Side-chain substitutions in a minibinder against a ChrR-like cupin domain-containing protein

The target is a ChrR-like cupin domain-containing protein.

Target sequence: MQINADFTQPALVHPQQYQWVASPQAGVERIMLDRTGAERGRATSIVRYAPDSRFPHHQHPAGEEILVLSGVFSEGDHHYLPGWYLRNPAGSGHAPHSAEGAVIFVKLGHLPPAPHAPADTSLRINTHDTSCWATEGEHAACELYRDADEHTRLLRLAPHRLLPLLATRQTEAFVIQGSLHSSTDELPERGWLRLPPGSTAVWNAGAQGATVFLKSTTPHTATA

Starting binder sequence: MNILEEIQKMSNEEKEELYKYFDENVPEIEGFGSYVTMGAYDKEEAEEILEEYKEDYEKFLNR

Backbone model:
Amino acid sequence: MQINADFTQPALVHPQQYQWVASPQAGVERIMLDRTGAERGRATSIVRYAPDSRFPHHQHPAGEEILVLSGVFSEGDHHYLPGWYLRNPAGSGHAPHSAEGAVIFVKLGHLPPAPHAPADTSLRINTHDTSCWATEGEHAACELYRDADEHTRLLRLAPHRLLPLLATRQTEAFVIQGSLHSSTDELPERGWLRLPPGSTAVWNAGAQGATVFLKSTTPHTATA
Amino acid sequence: MNILEEIQKMSNEEKEELYKYFDENVPEIEGFGSYVTMGAYDKEEAEEILEEYKEDYEKFLNR
């Protein structure tokens, strides 16, 4: 099933449109934000894990990114609270569990093959740690990942400030706190948008500002 | 009983063996375990994929 799978078009999902749907794995529910479908499809979802959950070990052939939104997401003896960002490279694996339950923002199947040294490029970043935040132009930003084709960060926008867009890149934004507004739309907390390269859309933080997960990518990163 | 219902009755250890088998031997569905655990598939999609690769699942059962 394809959801928001035309990457040449803007896509928006409002929290009022959310329907929690059971996954084939017991103890897992999700809201699909986008997905391409097929054997090597990519997906962006909000996922909810039941309390006392423990899942089989599995691999991520095309990698994954996770932002913990609530509860505790765990791998072995490591426990990731809200605000933790995890990046698992292509070919990595884990066995997730959650004693308290958790809600995560997750992207699957979208990372390029690791080049020469794959497995040691995982990232674990506590975005609530003030030391990971720096001034970036007129905003505060927490750098998560950057290379020639991708720039991923959390961004704090002061009230009414513009969401930065790059004309040559796709932009994806997920509202962690506050809101984003355009002339026709409002995205509250847990709202999601994706804008194609060349978008002329104008989005601003609301009256309370916004903290957003912001991903800027070149348009060909979706193909292998 | 369909293949997905059979898998749902497996222990986590049995599921791990199955997911590893698919990753190693059925590259067309590589990542099945991550996609069901991390929320990318619904039930109907998982069932359709498993039915398409039913012979590979049967080979797993008889390994």

All structures and effects reported here come from computational prediction, not from measurement.

The binder swap N12R lowers predicted affinity relative to the parent, the best design so far. N12, in helix 2, hydrogen-bonds to the backbone of target R54 and rests against target P56. Arginine adds contact with target F55 but loses that bond and brings its positive charge close to R54, a probable source of repulsion.

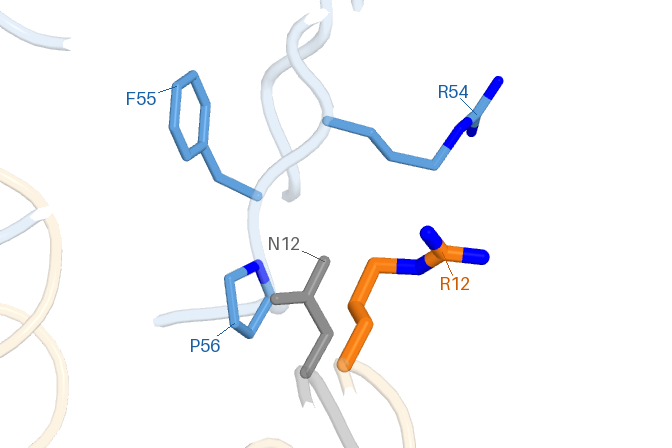
N12R beside target R54, F55 and P56, with the old side chain in gray, the new one in orange and target residues in blue. Each close-up shows one of several predicted models, with close polar atoms joined by dashes; a bond that most other predictions lack is treated as absent in the text.

K15L, also in helix 2, is predicted to be neutral, and the parent is kept. Leucine lies against target P56 just as lysine does, suggesting that this contact relies on the hydrocarbon part of the side chain.

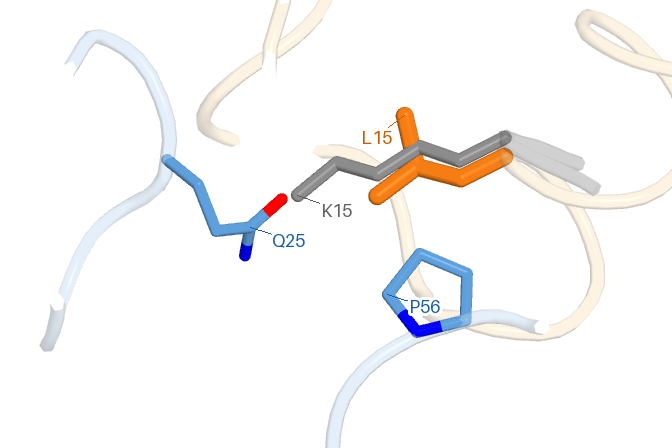
K15L with target Q25 and P56.

With V36L in helix 3, the modelled interface scores about the same, and valine stays. Both residues touch target P24 and bond through their backbone to target S23, while packing against target Q25 gives way to a backbone hydrogen bond. The extra carbon appears to fit without benefit.

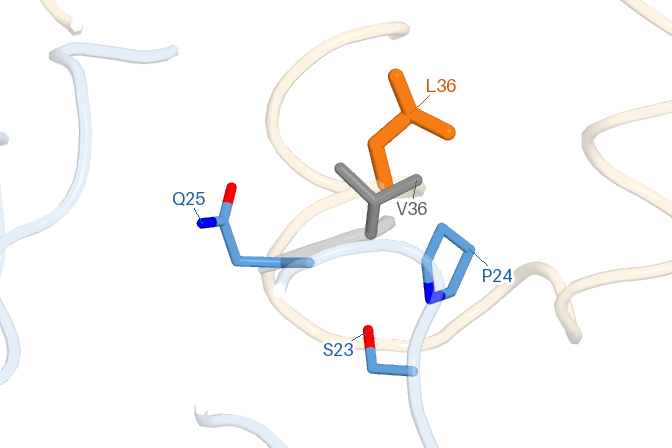
V36L with target S23, P24 and Q25.

E16L is strongly disfavored by the calculation. In the parent, this helix 2 glutamate lies across target P56 and H57 and hydrogen-bonds to the H57 backbone. Leucine cannot make that side-chain bond, which may be why the variant has no reliable placement on the target.

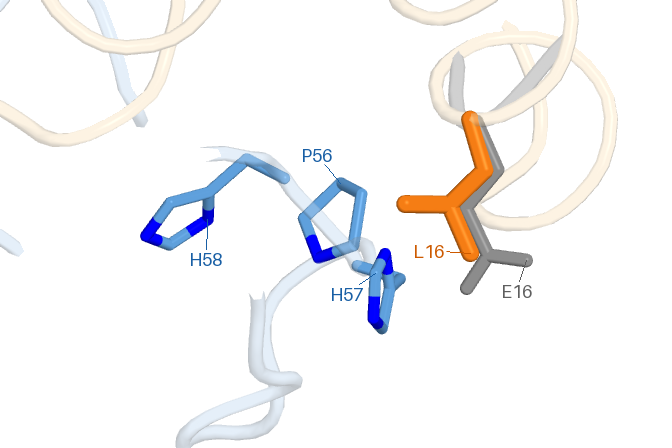
E16L overlaid on the parent's pose, with target P56, H57 and H58.

For E16D+Y19N+D23K+E28Q, predicted affinity decreases sharply, and the binding mode is unresolved. Aspartate may be too short to reach target H57, and asparagine removes the ring that binder Y19 sets against target P56. Binder D23 and E28 only graze target Q59 and E39, respectively, but no single swap can be assigned the loss.

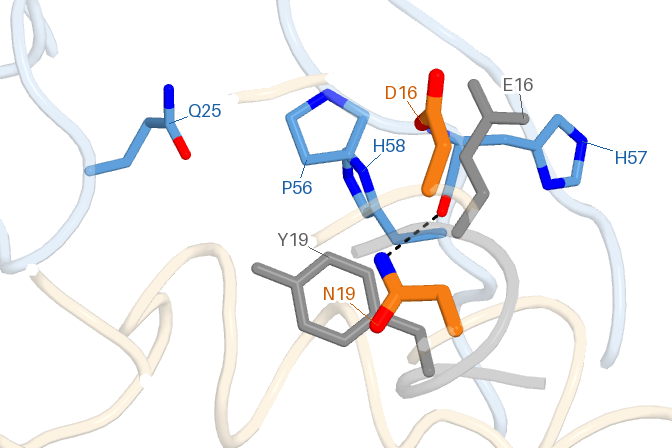
E16D and Y19N with target Q25, P56, H57 and H58.

The predicted effect of Y41E is negative. Y41, in the loop after helix 3, brushes several target residues, including R30, R35 and E39. Glutamate settles against target M1 and M32 and bonds through its backbone to R30, without forming a salt bridge to either arginine. Hydrogen bonds from binder S34 to target Q59 and from binder G39 to target R30 disappear, perhaps outweighing the new contacts.

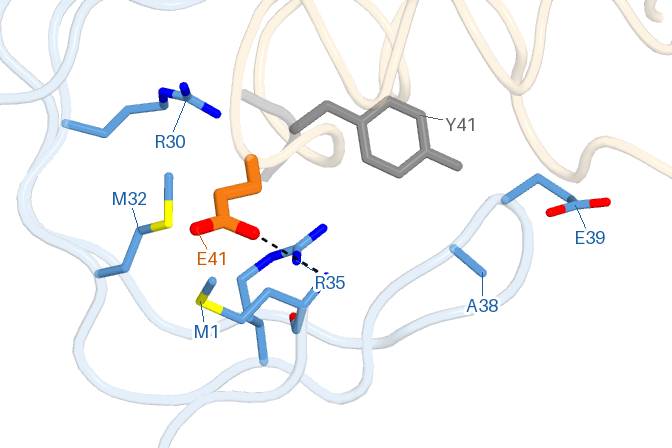
Y41E with target M1, R30, M32, R35, A38 and E39.

M38K is predicted to be highly deleterious. In the parent, M38 of helix 3 nestles among target I66, V106 and L108, whereas the variant cannot be positioned with confidence. Lysine has a similar reach, so the likely cost is that of burying a charge among hydrophobic side chains.

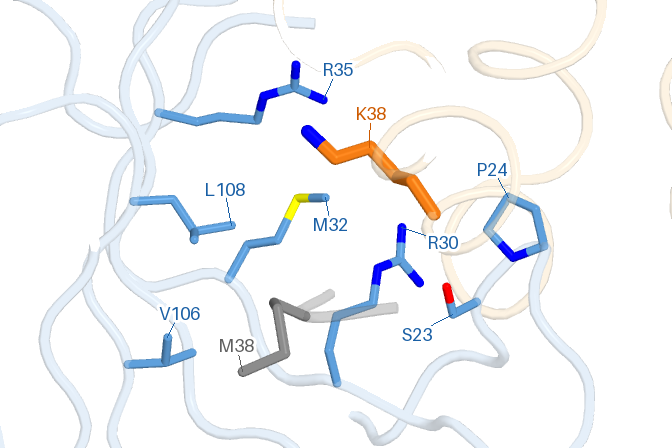
M38K overlaid on the parent's pose, with target residues including R30, M32, V106 and L108.

Under E16V+S34Y+Y35V+T37R, the modelled interface deteriorates severely and no dependable pose emerges. Valine cannot keep the bond from binder E16 to target H57, nor that from binder Y35 to target G41. Binder S34 and T37 both sit against target H58, where much larger residues could crowd helix 3. These possibilities cannot be separated.

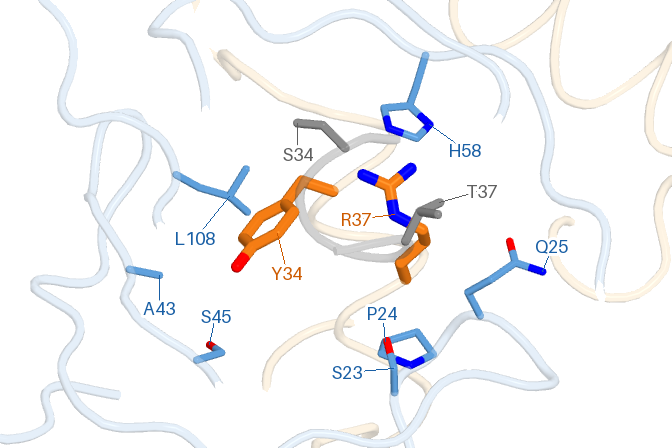
S34Y and T37R overlaid on the parent's pose, with target residues including Q25, H58 and L108.

E30K produces a large increase in predicted affinity, and this variant becomes the parent. The residue, in the loop before helix 3, touches target P61 both before and after the swap. The gains lie elsewhere: binder I29 meets target E39, and binder Y35 now packs against target R40 and hydrogen-bonds to its backbone. Reversing the charge may let the loop settle nearer the acidic E39, although no new salt bridge accounts for the effect.

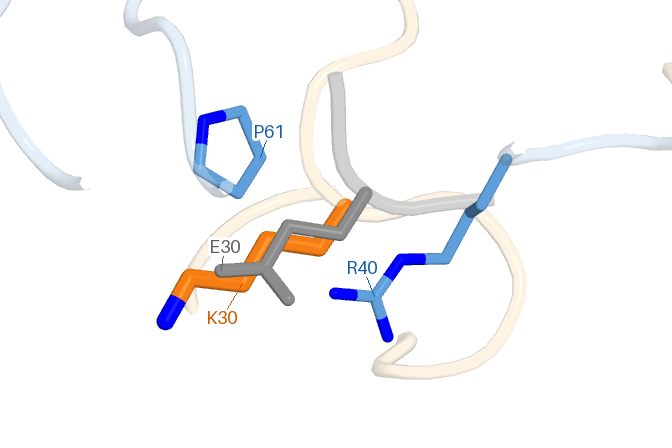
E30K with target R40 and P61.

The calculation strongly disfavors N12S+Y41L. Serine loses the bond to target R54 and scarcely reaches target F55 and P56. In the current parent, binder Y41 packs against target E39 and hydrogen-bonds to its backbone; leucine retains only the main-chain bond to target R30. The bond from binder Y35 to target R40 also goes, so polar anchors are lost at separate sites, with their shares unknown.

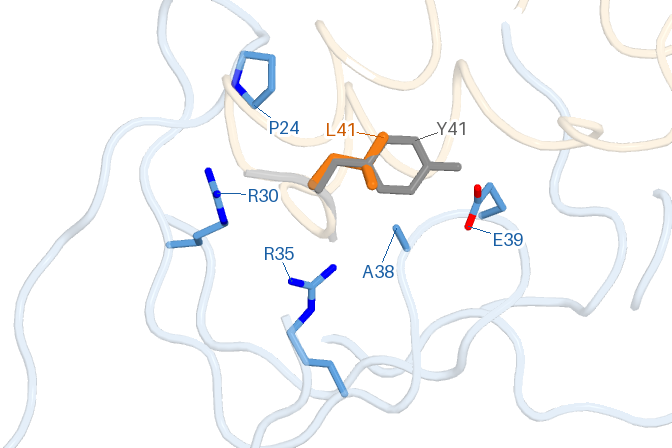
Y41L with target P24, R30, R35, A38 and E39.

Y35F+T37I is predicted to be beneficial, and both helix 3 swaps are carried forward. Phenylalanine gives up the hydrogen bonds to target R40 and G41, but stays against G41 and L108 and reaches target R35. Isoleucine keeps the threonine's backbone bond to target Y49 and its packing on target F55 and H58, adding P56. Binder K15 also gains a hydrogen bond to target Q25. Nonpolar packing plausibly repays the lost hydroxyl groups, though neither swap is tested alone.

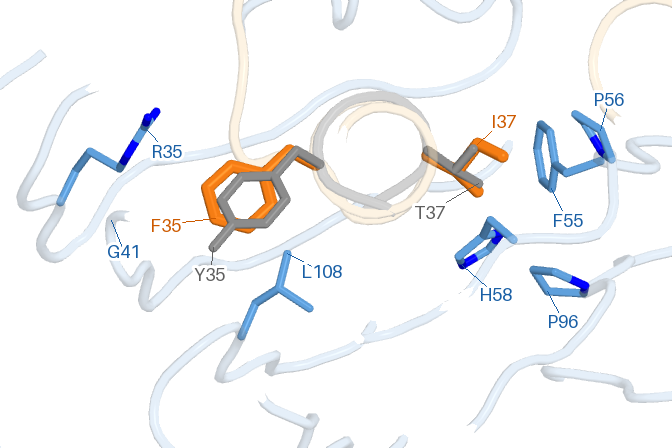
Y35F and T37I with target residues including R35, G41, F55, P56, H58 and L108.

With N12D+P27D+S34D+A46E, predicted affinity falls steeply and the binder shifts. Binder D12 and E46 form salt bridges with target R54 and R30, respectively, while D27, like the proline, makes no lasting contact. However, binder D34 approaches the like charge of target E64, and the hydrogen bonds from binder Q8 to target P24 and from binder K15 to target Q25 are lost. The new ion pairs apparently do not compensate for the displacement.

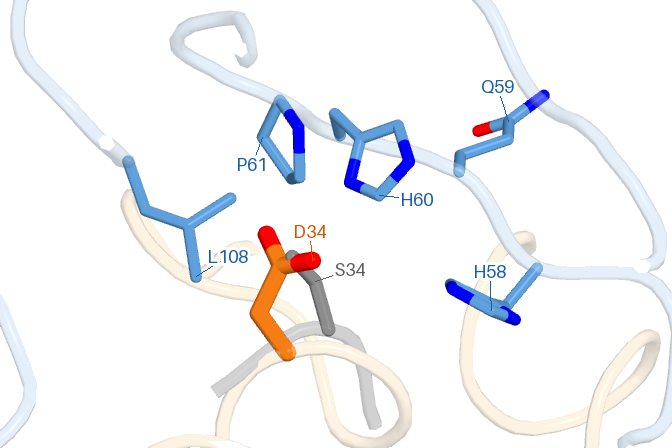
S34D with target H58, Q59, H60, P61 and L108.

E6K+Y19F has a negative predicted effect. Position 6, in helix 1, makes no steady contact with the target as either residue, and F19 rests on target P56 as the tyrosine does. A few contacts are even gained elsewhere, so the contacts do not explain the decline.

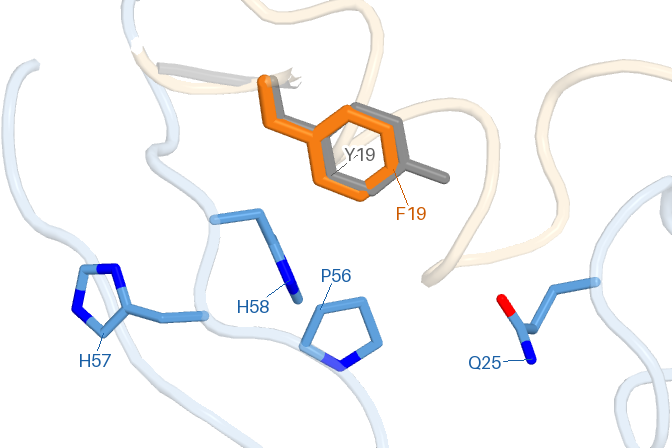
Y19F with target Q25, P56, H57 and H58.

For K15M+D42R, the modelled interface deteriorates. Methionine preserves packing on target P56 but not the hydrogen bond to target Q25, which lysine had yet to form when K15L was tried. In the loop after helix 3, arginine exchanges the salt bridge between binder D42 and target R30 for contact with target M1. Binder E16 also loses its bond to target H57. Any of these losses could contribute.

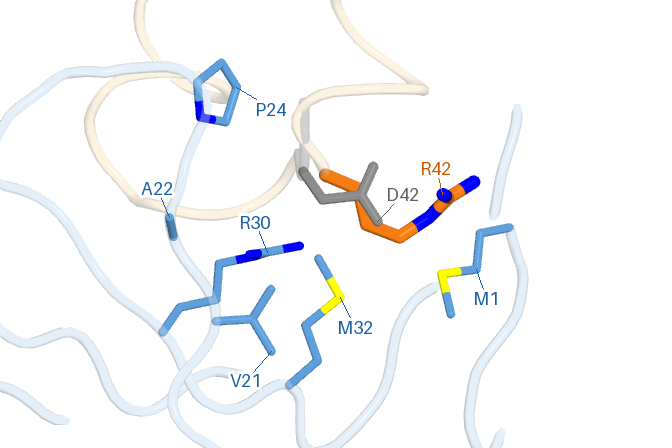
D42R with target M1, V21, A22, P24, R30 and M32.

The predicted effect of N12V+G39W is strongly negative. Valine touches target P56 but cannot bond to target R54. Binder G39, just after helix 3, bonds through its backbone to target R30; tryptophan instead packs against target A43 and L108. The binder moves and its backbone bonds change partners, as might be expected if the large ring does not fit the original arrangement. Both swaps remain suspect.

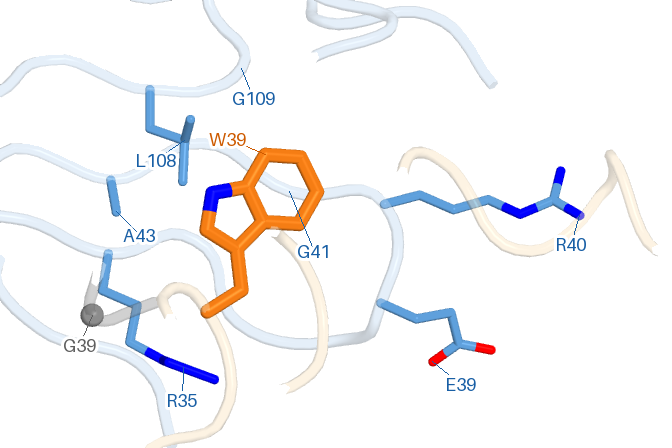
G39W, with the parent overlaid on the variant's pose, near target residues including R35, A43 and L108.

N2T+E6K+Y19F+I49L is favored by the calculation and replaces the parent. F19 now packs against target H58 as well as P56. Binder positions 2 and 6 still make no steady contact, and L49, in helix 4, only skims target A38. Binder K30 leaves target P61 to lie against E39 and form a backbone bond with A38, while binder V36 loses its contacts with target S23 and P24. Because E6K+Y19F alone is disfavored on the same parent, the gain depends on adding N2T, I49L or both, perhaps through a subtle change in how the helices pack.

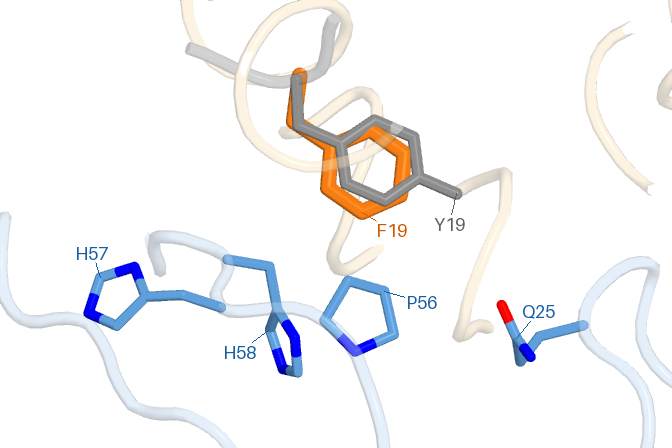
Y19F with target Q25, P56, H57 and H58.

This variant, N2T+E6K+Y19F+E30K+Y35F+T37I+I49L relative to the start, is the best overall, with a confidently modelled interface and much higher predicted affinity.

Final binder sequence: MTILEKIQKMSNEEKEELFKYFDENVPEIKGFGSFVIMGAYDKEEAEELLEEYKEDYEKFLNR

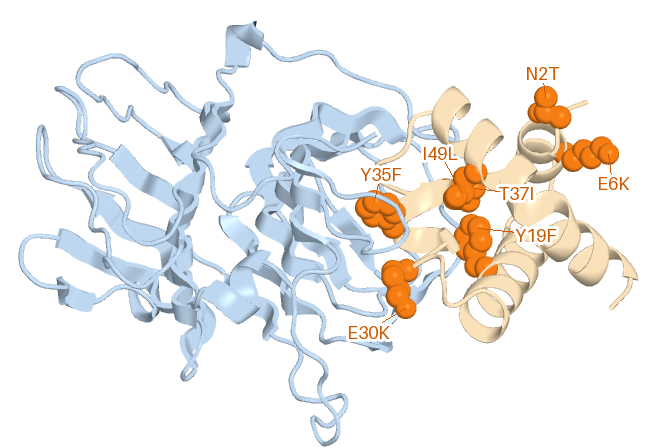
The final complex, with the target in pale blue, the binder in pale orange and side chains that differ from the start as orange spheres.

The predictions favor a binder whose helix 2 follows the target segment from R54 to H58. Binder N12 and E16 supply hydrogen bonds to the target backbone, and every variant replacing either is disfavored. Binder K15 and an aromatic ring at position 19 cover target P56. In the preferred combination, helix 3 carries nonpolar F35, I37 and M38, although its partners vary between models: M38 begins beside target I66, V106 and L108 and ends beside Q25, F55, P56 and H58.

Around this helix, the calculations prefer lysine to glutamate at binder position 30, the clearest gain from a single swap, and the best design keeps small residues at 34 and 39 and tyrosine at 41. Binder L4, Q8 and A46 hold target P24, and binder E45 pairs with target R35. The changes to avoid are a charge at position 38, arginine at position 12 beside target R54, glutamate at 41 and loss of the E16 hydrogen bond. Bulk at 34 or 39, acid at 34 and removal of D42 also appear unfavorable, though only in combined swaps.